# Side-chain changes in a minibinder against a glycine betaine-binding protein

The target is the substrate-binding protein of a glycine betaine ABC transporter from Burkholderiaceae.

Target sequence: MPLRLHTVARQARRAAFLAFSLMLTAAHAQDAQTCKQLRFADIGWSDLTVTNALATAMLGPLGYSTSPVRVSVPISFVGLQKKQIDVSLGYWWPNEEAAITPYVADKSIMVLPKPNLDGAMSSLAVPTYEGDAGLKSYKDLARYYDKLGGKIYGIESGSSANNGLRKLIASNAYGLGKFTLVESSEASMLAAVKRAVRMKQWIVFWGWQPHPMNEDVQMTYLQNDESSARAARVYTAVASDFVTRCPNAARLISNLQFSVPMESQLMAKVSQGNDANRVAVAYLKQHPEVVSRWMAGVKTFDGADASKALAASFAGS

Starting binder sequence: MAVQKNKNSTSYELDDNKDVSVLPSTDDTLFVAAYDSEKGKLKTKLIPASKVKDLKEEDLEKLFKD

Predicted starting complex, target first:
Amino acid sequence: MPLRLHTVARQARRAAFLAFSLMLTAAHAQDAQTCKQLRFADIGWSDLTVTNALATAMLGPLGYSTSPVRVSVPISFVGLQKKQIDVSLGYWWPNEEAAITPYVADKSIMVLPKPNLDGAMSSLAVPTYEGDAGLKSYKDLARYYDKLGGKIYGIESGSSANNGLRKLIASNAYGLGKFTLVESSEASMLAAVKRAVRMKQWIVFWGWQPHPMNEDVQMTYLQNDESSARAARVYTAVASDFVTRCPNAARLISNLQFSVPMESQLMAKVSQGNDANRVAVAYLKQHPEVVSRWMAGVKTFDGADASKALAASFAGS
Amino acid sequence: MAVQKNKNSTSYELDDNKDVSVLPSTDDTLFVAAYDSEKGKLKTKLIPASKVKDLKEEDLEKLFKD
């Protein structure tokens, strides 16, 4: 008598458990409808322009659309926190670490564990004729105050580059307390650098690699107190709900790995007036091995074969 | 005041240290974020989407007052 009731109860529990397991598997396999439109931080940097274009070139054929959200660095982090931005491909470590830390600590931003770029560089730089004259490190800058016109050329206000420089000036680090930080933009700073170089005038500015400036200007990066302080990595930061809400898109985003030669090559073409989307598509058509790596474990939005969708899209272009 | 606009955001630069971005939030609201780089201060606000065309420089400057 009791054995038959016990056997029936076991079978009911197994059926409920299997149905629950299948529901969980299905939920992990599909993106929410809101994932069809993905919002990317756009700080206005040339390197971020090309990495966003590469992501867009992969996502479009898979049934997603991407939208740039033009913001400063600090606003990009609050945009991620408030879920007004889904993805930033441009978290520069270590320079932006202090700015992002509160959001990582409260778990409103998730930084993906692998950098999307190794071997980046970011520091003050000078035209090489100044380096040849003895301006080789941050501690040399104060000695050339008059030649530099008392100015350090940064990029846009709110950048970690400018915030770091403002801190150095405010604390009189390296004797920089008398300098004025010129805040502008990547484009305006580089226009000033190119003008100074044409006229053999002295300038100190914010340099980074990858960037076309490294080929366009004979320039020397200044040393600071730590040899690795110039070394940088770029990480992907996402809204805290992104991985759970958009698991398929998140797998593609986490698979994205750039290189200094890759970004430099694309940025050079964009700086020559070519459209970033077309440059990105052309690159991916020439590098099917990159496409294969980035689509690993990825489907279309609707769950179809990603390899087939990407091949069809690239053949038609 | 410099203005930069694209499909999903409008950015305002009131001066070298003050920037404002207006972002989508819900169907009826917009997210406004204001950053003062001198003070290191962020302020956020939701506004009705119907009010975005009424925003003037003086309205944006109020976001930076304590």

All structures and outcomes here come from computational prediction, and none has been measured in an experiment.

## Candidate 1: S to T at position 25

Changing S to T at position 25, in the binder's third strand, gives a better predicted binder. S25 only grazes the target's loop residue Q84, whereas T25 rests against it. Threonine keeps the hydroxyl and adds a methyl group, which probably fills a small gap. This candidate becomes the parent sequence, on which the next change is made.

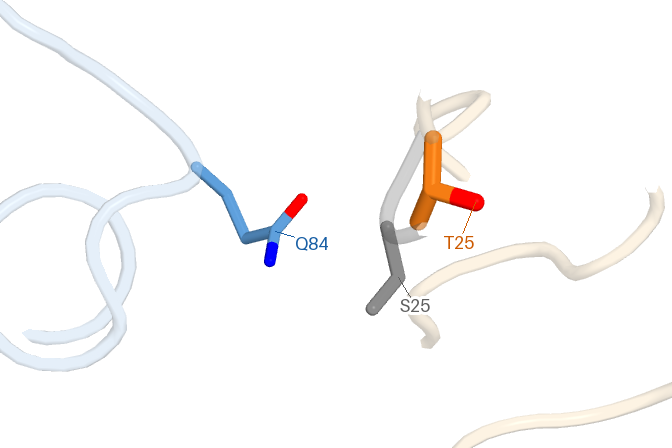
S to T at position 25, with the old side chain in gray, the new one in orange and target Q84 in blue. These views use one predicted model apiece and draw its polar contacts as dashes; the description keeps to bonds found in a majority of the models.

## Candidate 2: N to T at position 6

The calculation favors N to T at position 6, in the first strand. N6 brushes target P68 and R70, while T6 brushes only R70, and binder N17 loses a hydrogen bond to target R166. These contacts do not explain the gain, though threonine's general preference for β-strands may contribute. T6 joins T25 in the parent sequence.

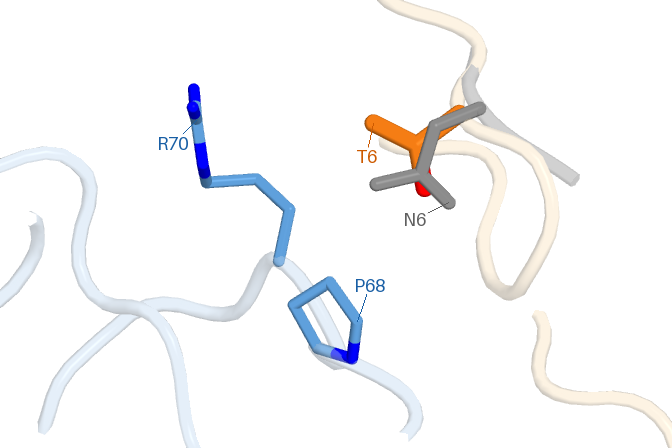
N to T at position 6, beside target P68 and R70.

## Candidate 3: D to S at position 19

With D to S at position 19, in the third strand, the candidate is a much poorer predicted binder. D19 forms a hydrogen bond to target S72, but S19 makes only faint contact with S72 and I75. Binder L42 also loses contact with target P74. Serine is probably too short to replace the carboxylate as a partner for this target loop, and D19 stays.

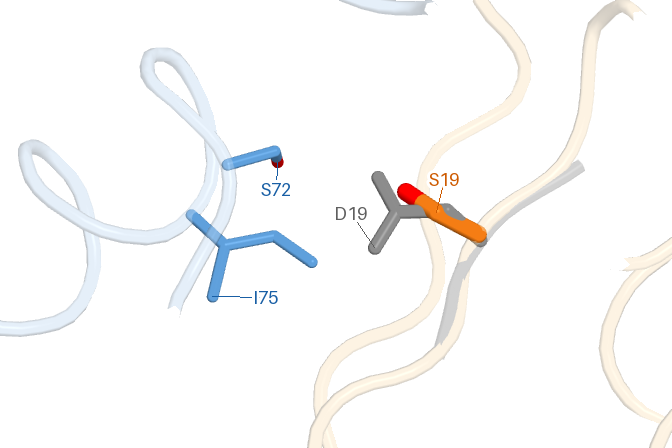
D to S at position 19, with target S72 and I75.

## Candidate 4: F to Y at position 31

The change of F to Y at position 31, in the fourth strand, is strongly disfavored. F31 lies against target K82 and Q84, whereas the tyrosine variant cannot be placed reliably on the target. The added hydroxyl may lack room or a hydrogen-bonding partner. The parent sequence keeps F31.

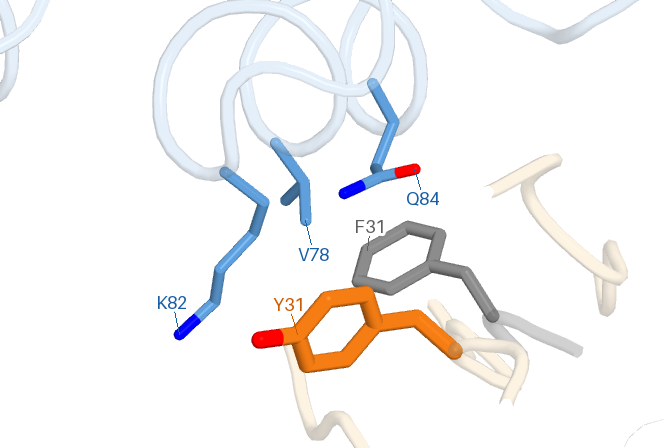
F to Y at position 31, with target V78, K82 and Q84.

## Candidate 5: N to M at position 8

Changing N to M at position 8, in the loop between the first two strands, yields a far poorer predicted binder. N8 makes a hydrogen bond to the backbone of target P68, and with M8 the modelled complex becomes uncertain. Methionine's side chain cannot donate such a bond, which is a plausible cause. N8 is retained.

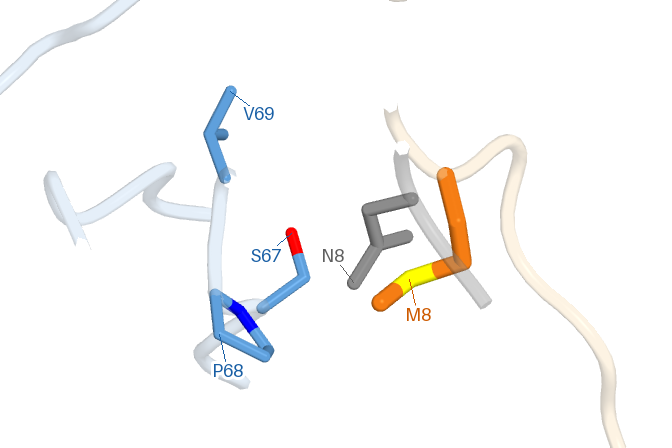
N to M at position 8, near target S67, P68 and V69.

## Candidate 6: Y to L at position 35

The calculation heavily disfavors Y to L at position 35, in the fourth strand. Y35 covers target P74, I75 and G158 and forms a hydrogen bond to N163. No dependable arrangement emerges for L35. Leucine is hydrophobic too, but it lacks the broad ring and the hydroxyl, and either loss could matter. Y35 stays.

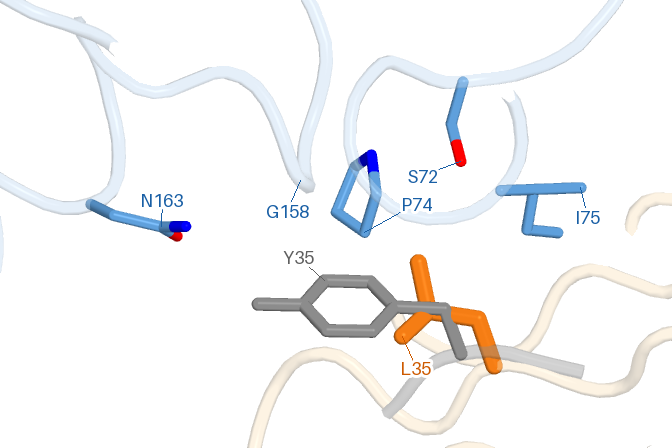
Y to L at position 35, among target P74, I75, G158 and N163.

## Candidate 7: S to I at position 21

A much poorer predicted binder results from S to I at position 21, in the third strand. S21 sits against target I75, so a hydrophobic replacement might look attractive, yet the variant has no trustworthy placement. The space may be too tight for a larger, branched side chain. The change is dropped.

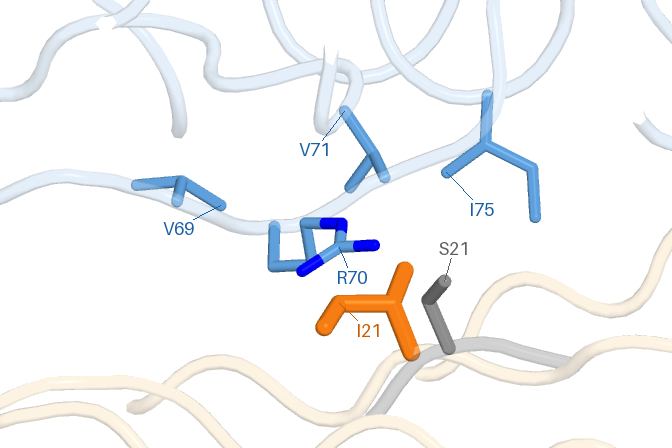
S to I at position 21, with target V69, R70, V71 and I75.

## Candidate 8: S to I at position 9

In the second strand, S to I at position 9 is strongly disfavored. S9 forms a hydrogen bond to the backbone of target R70, while the prediction for I9 is too uncertain to assign contacts. Bonding to a backbone requires a close approach, which a bulky side chain with no hydroxyl may prevent. S9 remains.

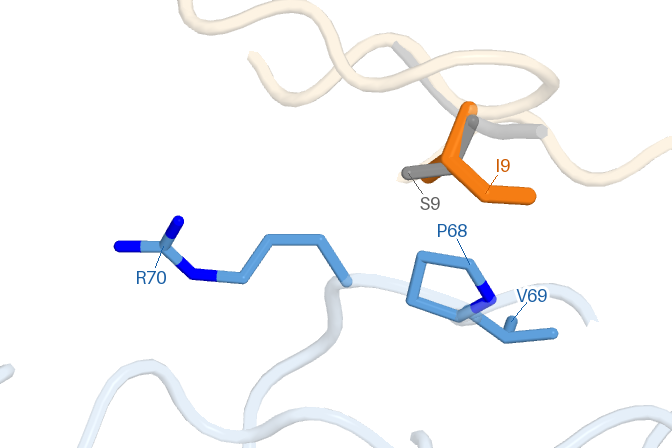
S to I at position 9, alongside target P68, V69 and R70.

## Candidate 9: L to I at position 42

The calculation is essentially indifferent to L to I at position 42, in the fifth strand. Both side chains lean on P74 and V78 in a target helix. This hydrophobic patch seems to accept either branching pattern when size and chemistry are preserved. The parent sequence keeps L42.

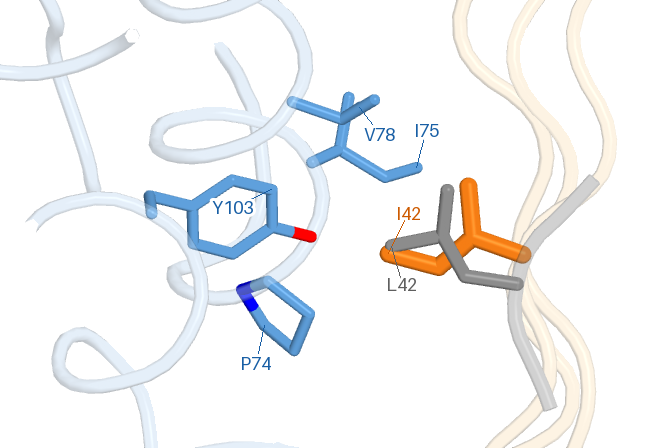
L to I at position 42, with target P74, I75, V78 and Y103.

## Candidate 10: V to W at position 20

Changing V to W at position 20, in the third strand, makes a far poorer predicted binder. V20 has only marginal contact with target I75, and W20 gives no reliable complex, so the contacts explain little. Side chains alternate sides along a strand, and binder residues 19 and 21 face the target, so tryptophan may instead disturb the binder's own fold. V20 is kept.

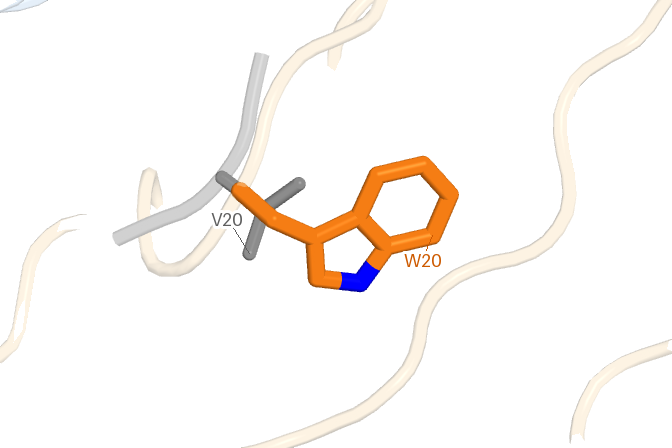
V to W at position 20, with no target residue near enough to be drawn.

## Candidate 11: L to F at position 23

With L to F at position 23, in the third strand, the candidate is a much better predicted binder. L23 contacts target V69, whereas F23 also reaches Q84 and I85. Elsewhere, binder S9 settles against target V69, binder S21 gains a hydrogen bond to the backbone of target R70, and binder L42 meets target I75.

The larger ring appears to bridge the target strand carrying V69 and the loop carrying Q84 and I85, perhaps seating the binder's whole sheet more snugly. F23 enters the parent sequence alongside T6 and T25.

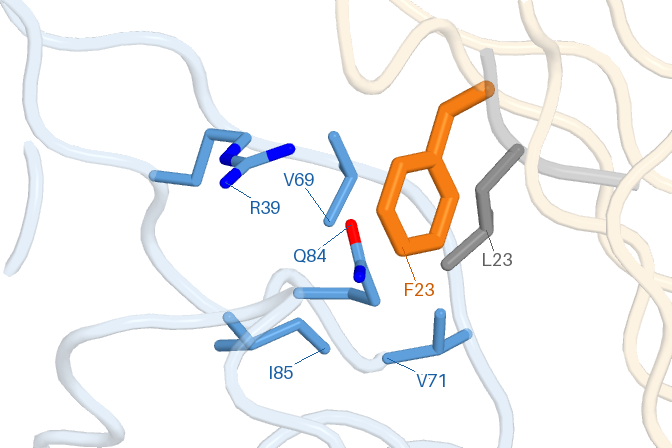
L to F at position 23, among target R39, V69, V71, Q84 and I85.

## Candidate 12: T to K at position 25

The change of T to K at position 25 is heavily disfavored. T25 rests on target Q84, which K25 only skims. Binder N8 trades its contacts with target S67 and P68 for one with R39, and binder S9 leaves target V69. New contacts from binder Q4 to target R70 and from binder T6 to the target P68 backbone apparently do not compensate.

Taken with the serine result, this suggests that a compact, branched side chain fits best against Q84. T25 stays.

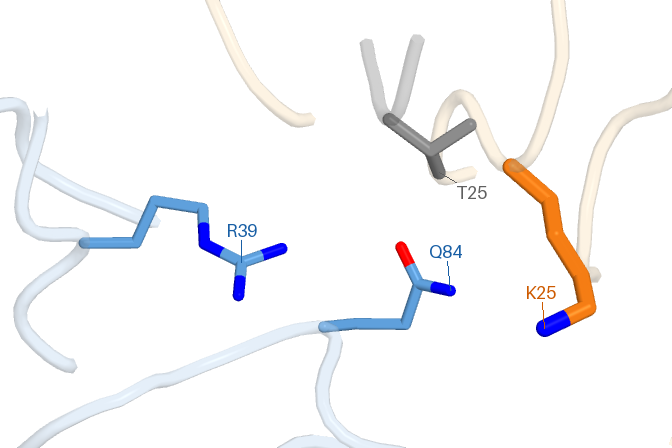
T to K at position 25, near target R39 and Q84.

## Candidate 13: N to I at position 8

Changing N to I at position 8 produces a much poorer predicted binder. In the parent sequence, this loop residue now touches target S67 as well as bonding to the P68 backbone. The I8 variant cannot be positioned with confidence. Like methionine, isoleucine lacks the amide that this exposed backbone seems to need, and N8 remains.

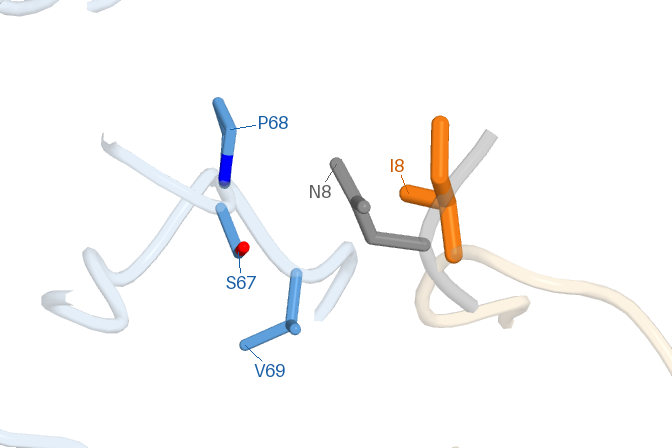
N to I at position 8, with the variant overlaid on the parent's pose near target S67, P68 and V69.

## Candidate 14: D to T at position 16

The calculation strongly disfavors D to T at position 16, in a binder loop. Both residues use their backbone to hydrogen-bond to target S157, so the local contact does not explain the result. Farther away, binder Q4, T6, N8 and S9 rearrange their contacts as in candidate 12. Aspartate may support a loop shape that helps align the first two strands. D16 is retained.

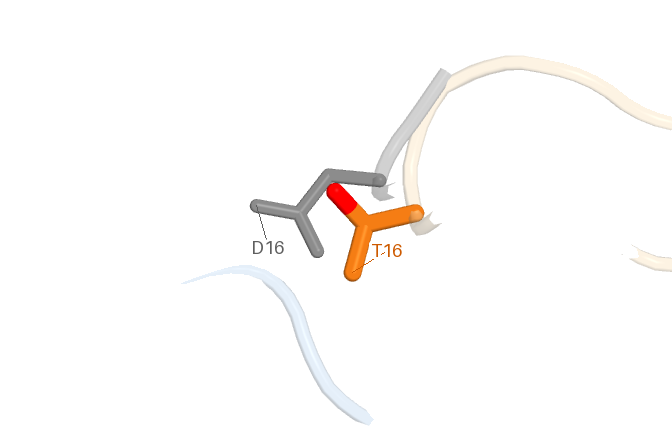
D to T at position 16, with no target residue close enough to appear.

## Candidate 15: T to Y at position 44

In the fifth strand, T to Y at position 44 gives a poorer predicted binder. Y44 preserves threonine's contact with target V78 and also lies against K82, forming a hydrogen bond to it. However, binder N8 loses its bond to the backbone of target P68. That distant loss may outweigh the local gain, a reason to inspect the whole interface after any change. T44 stays.

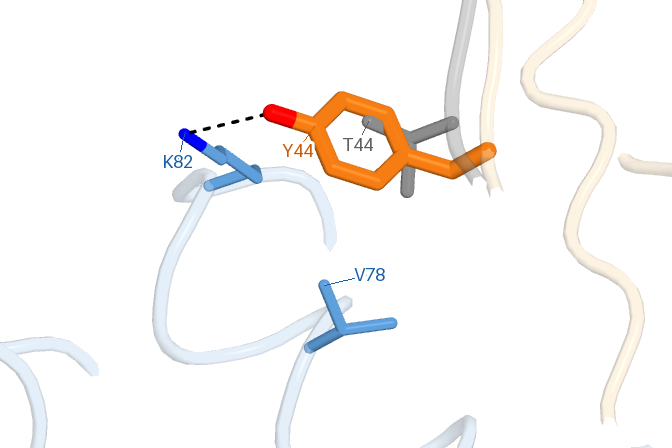
T to Y at position 44, with target V78 and K82.

## Candidate 16: S to K at position 21

The change of S to K at position 21 is strongly disfavored. S21 now nestles against target V71 and I75 while bonding to the R70 backbone, and K21 leaves the complex without a reliable model. Lysine and isoleucine differ greatly in polarity yet fare alike, which points to excess size or the missing hydroxyl. S21 is kept.

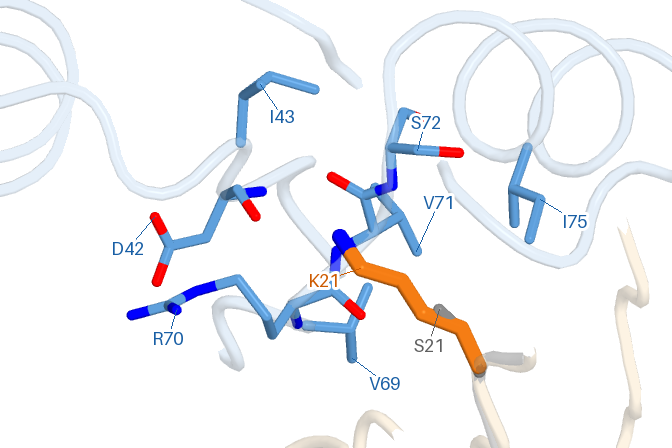
S to K at position 21, with the variant overlaid on the parent's pose near target V69, R70, V71, S72 and I75.

## Candidate 17: N to M at position 8

Repeated with F23 present, N to M at position 8 again gives a far poorer predicted binder. Where N8 rests on target S67 and bonds to the P68 backbone, M8 merely grazes S67. Binder Q4 and S9 lose their hydrogen bonds to target R70, and S9 parts from target V69.

There are gains too: binder S11 bonds to the target R70 backbone, and binder F23 and F31 reach target I75 and V78, respectively. These seem unable to offset the losses, and the parent sequence is unchanged.

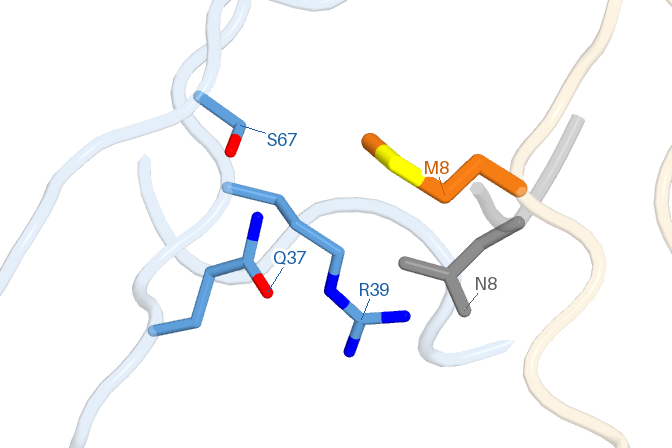
N to M at position 8, with the parent binder overlaid on the new pose near target Q37, R39 and S67.

## The resulting design

The best design carries N to T at position 6, L to F at position 23 and S to T at position 25. It is a much better predicted binder than the start, and its interface is modelled with confidence.

Final binder sequence: MAVQKTKNSTSYELDDNKDVSVFPTTDDTLFVAAYDSEKGKLKTKLIPASKVKDLKEEDLEKLFKD

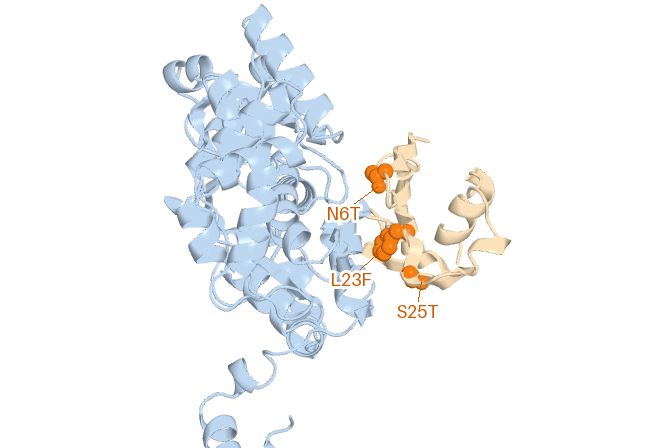
The whole final complex, with the target in pale blue, the binder in pale orange and side chains that differ from the start as orange spheres.

## What this target wants from a binder

Along the target's S67 to S72 stretch, the predictions favor compact polar side chains that form hydrogen bonds. Binder N8 pairs with the target P68 backbone, binder S9 and S21 with the R70 backbone, and binder D19 with S72. Binder Q4 and S11 also meet R70, but neither is varied here.

Beside that stretch, the predictions favor aromatic rings: binder F23 across target V69, Q84 and I85, binder F31 against G79, K82 and Q84, and binder Y35 over P74, I75 and G158. Moderate side chains complete the surface, with binder T25 on target Q84, T44 on target V78, and L or I at position 42 on the same target helix. Binder T6, D16 and V20 are also preferred, for less evident reasons.

The calculation disfavors hydrophobic replacements at binder positions 8 and 9, extra bulk at 20, 21 and 44, and lysine at 25. It likewise argues against shortening D19, adding a hydroxyl to F31 or giving up the ring of Y35.